Client: What surface does the binder cover on my target, the Activator of Hsp90 ATPase homologue 1/2-like C-terminal domain-containing protein from Bacillales?

Target: MIATLQAAPMGATATFERYYTQPVDKVWAMLTDNALLAKWFPELRAQDLSAGGSMIFNLADGSSIVMGIKDIKVNSVLEYVWGNDSVRFELSPDTDGTRLLLIESISAITSHTAKDLSGWHVCLDVIGALLDGEELRNRKTVWEQWFTEYTRLVEGFRFTRTNRG

Starting 79-residue minibinder: QLSPDDQQILIQFYMEMMFYMFDDDDDDDDDDEEEEEDEDEISSKVEEIVNDYKGEATDLEKAKRILEDFKDRLKRLKQ

Predicted structure:
């Protein structure tokens, strides 16, 4: 399901919604266990999963970006810095499975916003496949198809904001 | 120390490139020729992204090092 965009004073809030058939503790592990993180986002690692702790983003030159955790509630909420933006995962039980919200607070729409949204979209698809014991194939092709859709979404959003002030 | 703007540029660069690195070889028979074009496309895509960020980032040298690292990884995979 494509994300929704809502206006913010200088940017937007993007909300992704997914339903996984696995319970919250399994979905939480996909976001917080470094062995599982490595399967869908190789550069991203948990460093200190506590209030005031951090995620880290490993760069090719051996350096890292420290990304502060803004909110954490085990099996429920993980929110951390994402450059000028932030990403927030909210998990709740849904029947025997899990409802996940990914909420990105976008401080400013840029020429890269649609690519970023497509990236998160496909990451959530990969997480779902991994939870099911499967592999999402042709990730590049899937990302490119969603990039087309997210480009249209962002352009429509920017047009509406410009004409409505 | 990277500014939040430079952090976001590098994070977005890595996120975009991540999908090209996952698109490796199994025998789906979609096309072996695409793998060769994908290698050239990856190098061209990295150059495009560096150019897009060139006027916005304060430390383009990290982007250049990332480009060289991806090229080296690709060479090792072809061997």
């Amino acid at each position: 399901m494509i994300a929704t965009l809502q206006a913010a004073p200088m940017g937007a809030t993007a909300t992704f919604e997914r339903y996984y058939t696995q319970p919250v503790d399994k979905v939480w592990a996909m976001l917080t266990d470094n062995a599982l993180l490595a399967k869908w986002f190789p550069e991203l690692r948990a460093q200190d999963l506590s209030a005031g702790g951090s995620m880290i983003f490993n760069l090719a030159d051996g350096s890292s970006i420290v990304m502060g955790i803004k909110d954490i509630k085990v099996n429920s909420v993980l929110e951390y810095v994402w450059g000028n933006d932030s990403v927030r995962f909210e998990l709740s039980p849904d029947t025997d499975g899990t409802r996940l919200l990914l909420i990105e607070s976008i401080s400013a729409i840029t020429s890269h916003t649609a690519k970023d949204l497509s990236g998160w979209h496909v990451c959530l698809d990969v997480i779902g496949a991994l939870l099911d014991g499967e592999e999402l194939r042709n990730r590049k092709t899937v990302w490119e198809q969603w990039f087309t859709e997210y480009t249209r979404l962002v352009e429509g959003f920017r047009f509406t904001r410009t004409n409505r002030g | 120390q990277l500014s939040p703007d430079d952090q976001q540029i590098l994070i977005q660069f890595y996120m975009e490139m991540m999908f090209y690195m996952f698109d490796d070889d199994d025998d789906d028979d979609d096309d072996d020729e695409e793998e060769e074009e994908d290698e050239d496309e990856i190098s061209s895509k990295v150059e495009e992204i560096v150019n897009d960020y060139k006027g916005e980032a304060t430390d383009l040298e990290k982007a250049k090092r990332i480009l060289e690292d991806f090229k080296d990884r690709l060479k090792r995979l072809k061997q």

Consultant: Its first helix lies across a hydrophobic patch that includes target F41, F57, I65, W82, W120 and W143. The other helices reach polar residues at the edges, including target D61, H112 and K140. The structures here are models, so every effect on binding is computed rather than measured.

Client: What happens with I to V at position 11, Y to W at 14, Y to E at 20 and D to F at 26?

Consultant: This candidate is predicted to impair binding. Originally, binder I11 rests against target F57, I65 and W82, binder Y14 against target E43, F57 and L59, and binder Y20 against target K140. Shrinking the first and enlarging the second could spoil the fit, but no reliable pose emerges to show which substitution matters.

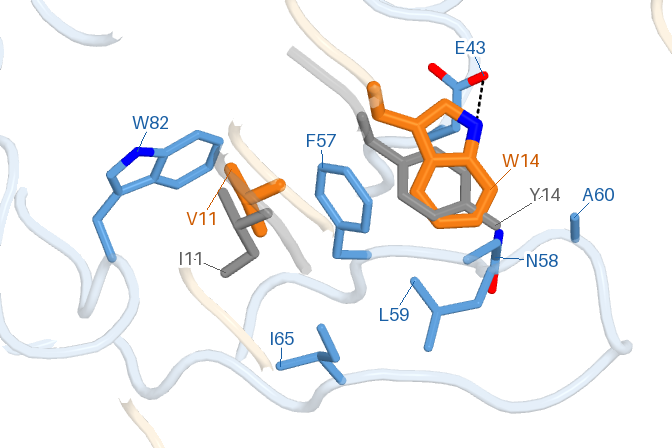
Y to W at position 14 and I to V at 11 near target F57, L59, I65 and W82, with old side chains gray, new ones orange and target residues blue. Here and below, any dashes link polar atoms that lie close in one sampled model; a bond that most other predictions lack is treated as absent in the text.

Client: And Q to G at position 7, Y to F at 14, Y to D at 20 and R to Y at 73?

Consultant: The models predict a severe impairment of binding and leave the pose uncertain. Glycine removes the side chain touching target I65 and tends to weaken helices. Phenylalanine lacks the hydroxyl of binder Y14, which hydrogen-bonds to the backbone of target A60. Either could contribute, as could the other substitutions. The starting design remains the running best.

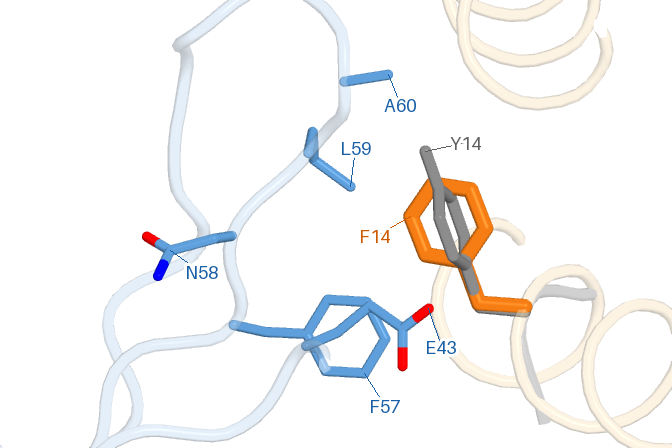
Y to F at position 14, beside target E43, F57, L59 and A60.

Client: What about D to E at position 5, Q to S at 12, D to E at 38 and R to E at 65?

Consultant: Predicted binding is essentially unchanged. Binder Q12 only grazes target H112 and D116, whereas serine contacts the former and hydrogen-bonds to the latter. However, binder position 5 loses its hydrogen bond to target N84, and position 65 its salt bridge to target D61. Gains and losses may cancel, and nothing is kept.

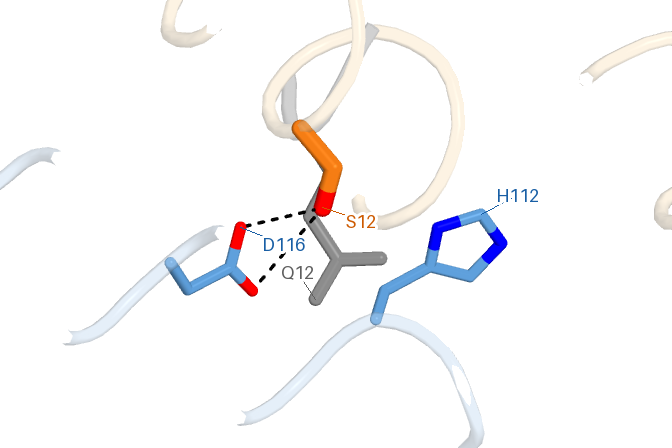
Q to S at position 12, near target H112 and D116.

Client: How does Y to D at position 53 fare alone?

Consultant: It is predicted to impair binding. Binder Y53, in the second helix, lies against target H112. No trustworthy pose is available afterward, but a short, charged aspartate probably cannot replace the ring's broad contact surface.

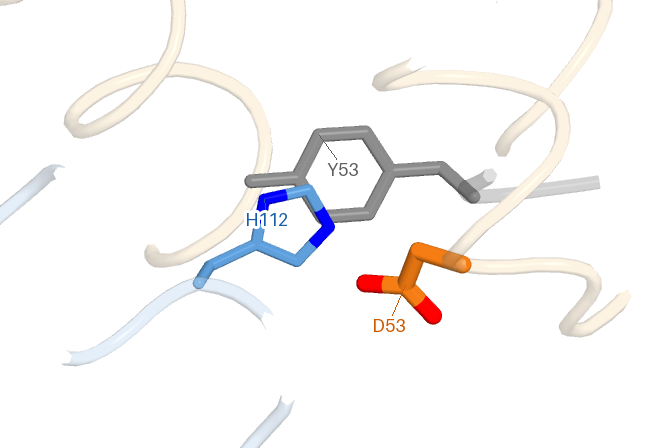
Y to D at position 53, beside target H112.

Client: Suppose we combine Q to S at position 12, Y to Q at 14, E to T at 16 and D to E at 27?

Consultant: That is predicted to improve binding, and it becomes the running best. Binder S12 hydrogen-bonds to target D116. Binder Q14 gives up target E43 but still touches F57 and L59, and now hydrogen-bonds to the backbone of N58 as well as A60. An amide, able to donate and accept hydrogen bonds, plausibly suits that exposed backbone.

Binder T16 keeps contact with target W143 without the old salt bridge to K115, while binder E27 makes no lasting contact. Elsewhere, binder K45 gains a salt bridge to target E144. The credit belongs to the set as a whole.

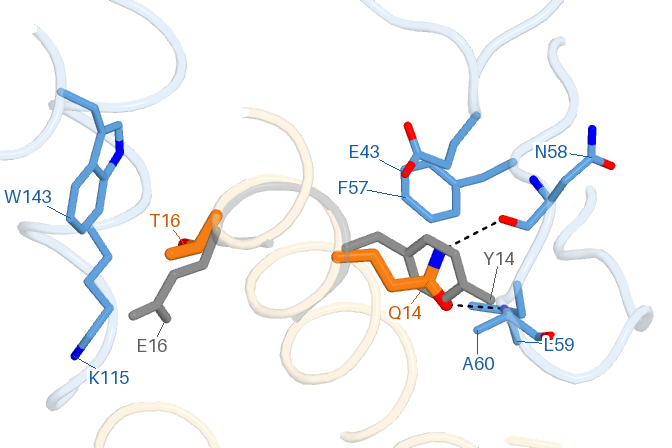
Y to Q at position 14 and E to T at 16, with target F57, N58, L59, A60, K115 and W143.

Client: From there, what do Y to V at position 20 and I to W at 42 do?

Consultant: They leave predicted binding about level, so neither is kept. Binder Y20 touches target K140 and hydrogen-bonds to E144; valine touches W143 instead. Binder W42 has no stable contact, and binder F19 and F22 lose hold of target R139. The contacts do not explain why these losses are tolerated.

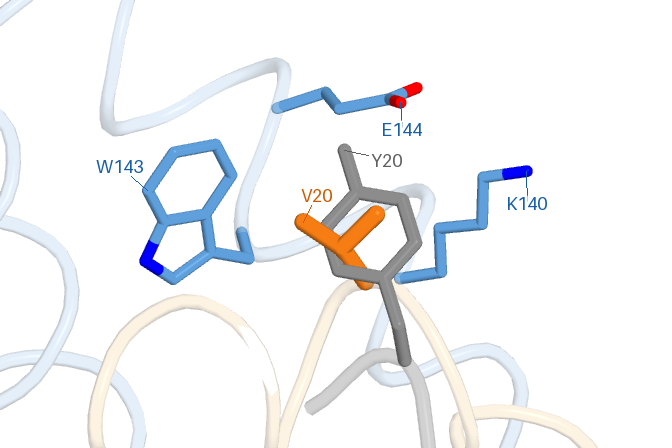
Y to V at position 20, near target K140, W143 and E144.

Client: And L to Y at position 67?

Consultant: Binding is predicted to improve, making this the running best. Neither residue, in the binder's third helix, steadily touches the target. Yet binder I66 gains contact with target A60, and binder Y20 with target W143 and E144, while some other contacts lapse. The effect may be indirect, through how the binder's helices settle together.

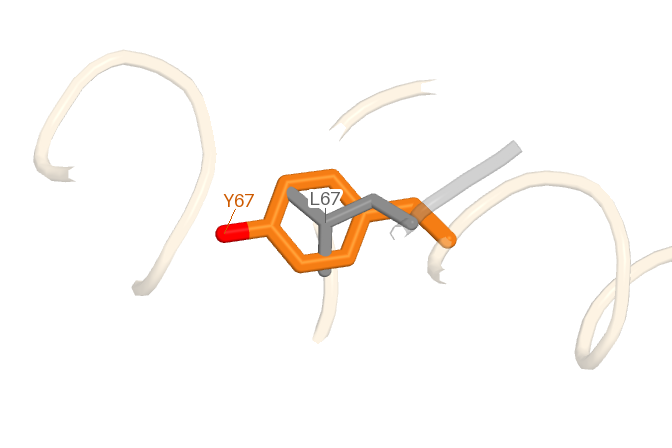
L to Y at position 67, with no target residue close enough to draw.

Client: What of Q to K at position 14, D to Y at 23, Y to T at 53 and I to Y at 66?

Consultant: Together they are predicted to impair binding sharply, with no dependable pose. They replace binder Q14, which bonds to the target backbone, binder Y53, which lies on target H112 and K115, and binder I66, which fits against target L59, A60 and D61. Binder D23 only brushes target K140. Several anchors change at once, so blame cannot be assigned.

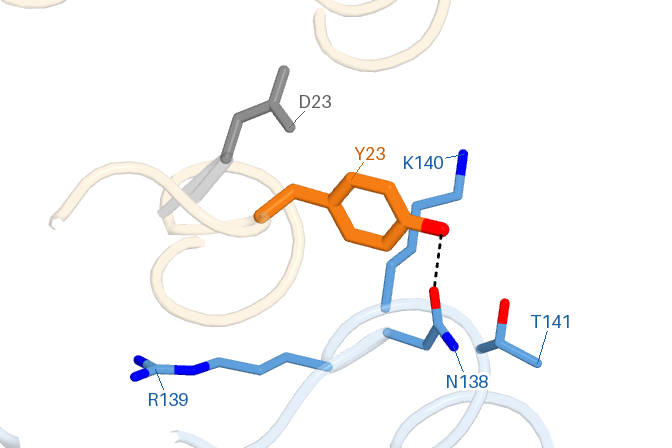
D to Y at position 23, near target N138, R139, K140 and T141.

Client: How about L to F at position 2?

Consultant: The prediction is that it impairs binding. Near the binder's N-terminus, leucine touches target I65, but phenylalanine meets L59 instead. Binder E56 also loses target H112, and binder R65 its salt bridge to target D61. The larger ring may shift how the whole binder sits.

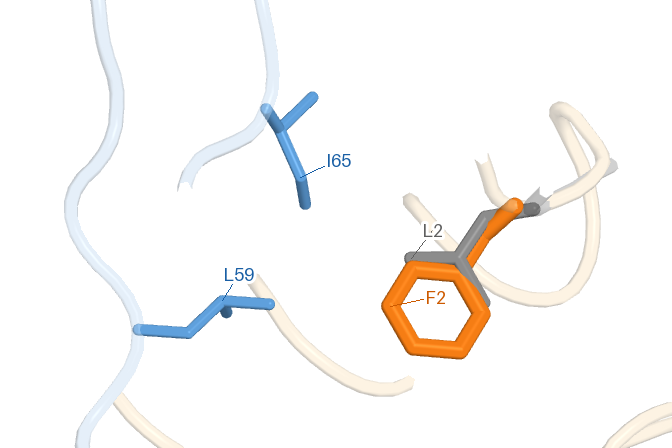
L to F at position 2, near target L59 and I65.

Client: And Q to V at position 7?

Consultant: This is predicted to impair binding greatly. Valine still touches target I65 and adds G83, but binder L2 and I11 both lose I65, and binder P4 loses target N84. A short, branched side chain may seat this end of the helix poorly, costing its neighbours their contacts.

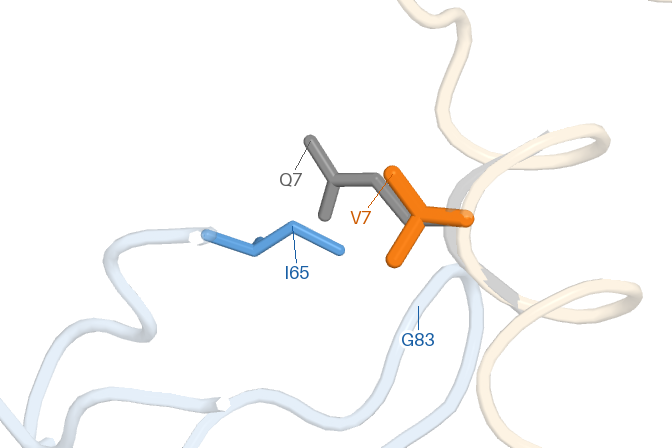
Q to V at position 7, beside target I65 and G83.

Client: What does I to F at position 66 do?

Consultant: Predicted binding is impaired. Isoleucine spans target L59, A60 and D61, whereas phenylalanine touches only A60, and binder F70 loses its own contact there. The ring seems too bulky to nestle against this stretch of the target.

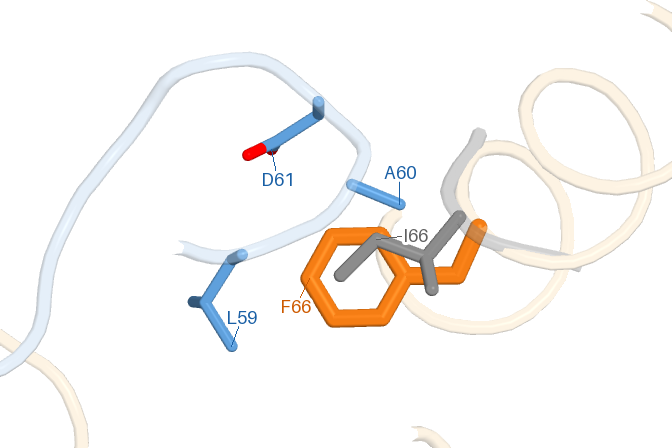
I to F at position 66, beside target L59, A60 and D61.

Client: What about Q to N at position 7, D to E at 24, D to S at 30 and K to L at 45?

Consultant: The predicted impairment of binding is large. Binder N7 retains target I65, but binder L2 loses it, as happened with valine, and binder E56 loses target H112. Binder position 45 drops a marginal contact with target E144, while 24 and 30 stay off the interface. Glutamine's length may matter, though this candidate does not isolate it.

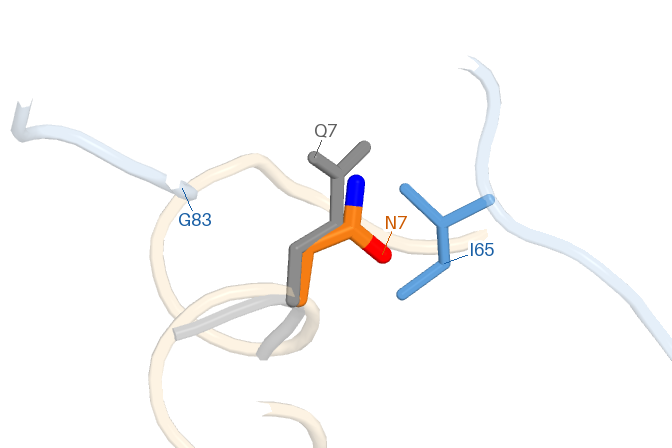
Q to N at position 7, near target I65 and G83.

Client: And Y to L at position 20?

Consultant: It is predicted to impair binding. Leucine still touches target K140, W143 and E144 but cannot hydrogen-bond to E144, and binder I66 loses target L59. The missing hydroxyl is probably not the whole story, since valine also lacks it and was tolerated alongside tryptophan at 42.

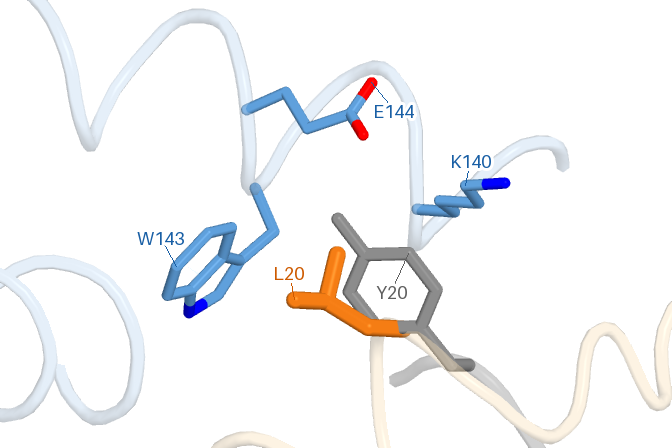
Y to L at position 20, with target K140, W143 and E144.

Client: How does F to Y at position 19 fare?

Consultant: The models predict impaired binding. Tyrosine keeps phenylalanine's contacts with target G119, V122 and W143, adds R139, and hydrogen-bonds to the backbone of G119 and C123. Those bonds may not repay the cost of stripping water from a hydroxyl in a largely nonpolar pocket.

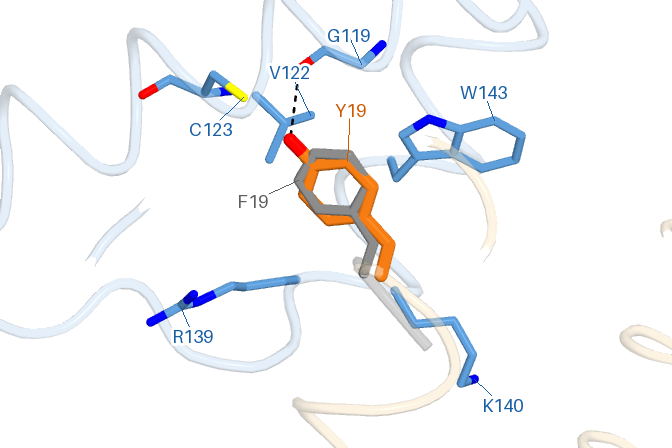
F to Y at position 19, among target G119, V122, C123, R139 and W143.

Client: What about Q to M at position 8 with L to F at 74?

Consultant: The pair is predicted to improve binding and is kept. Binder Q8 touches target G83 and hydrogen-bonds to the backbone of N84. Methionine gives up that bond but lies along target W82, G83, N84 and D85, plausibly extending the hydrophobic interface. Binder position 74 has no steady target contact either way, though an indirect contribution remains possible.

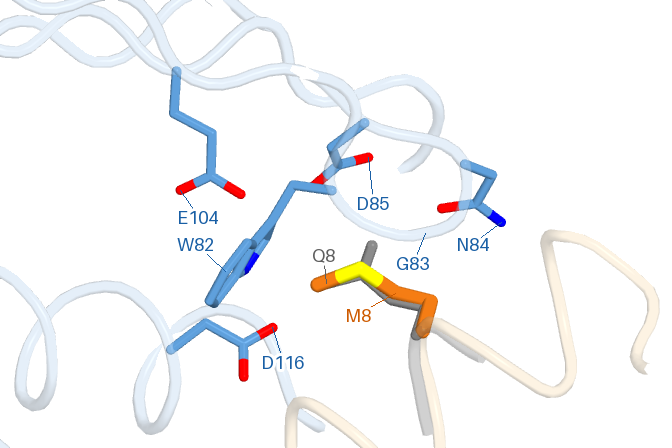
Q to M at position 8, near target W82, G83, N84 and D85.

Client: Which design comes out best overall?

Consultant: That last candidate, with a confidently modelled interface and predicted binding far better than the start. It carries the substitutions to M8, S12, Q14, T16, E27, Y67 and F74.

Final sequence: QLSPDDQMILISFQMTMMFYMFDDDDEDDDDDEEEEEDEDEISSKVEEIVNDYKGEATDLEKAKRIYEDFKDRFKRLKQ

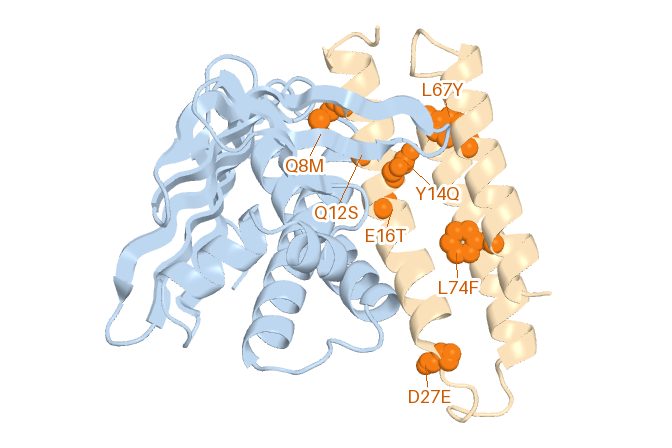
The final complex, with the target pale blue, the binder pale orange and side chains that differ from the start as orange spheres.

Client: So what does this target want from a binder?

Consultant: The predictions favor a nonpolar face on the binder's first helix: M8 and I11 around target W82, M15 and M18 at target F41, and F19 against target V122 and W143. Around it, they favor a small hydrogen-bonding residue at binder position 12 for target D116, an amide at 14 for the backbone of target N58 and A60, and tyrosine at 20 near target E144. The support for positions 8, 12 and 14 comes from combined substitutions.

At the edges, they favor binder L2 and Q7 on target I65, Y53 on target H112 and I66 by target A60, with Y67 helping from outside the interface. They argue against phenylalanine at binder positions 2 and 66, valine and possibly other short residues at 7, a hydroxyl on the ring at 19, leucine at 20 and aspartate at 53.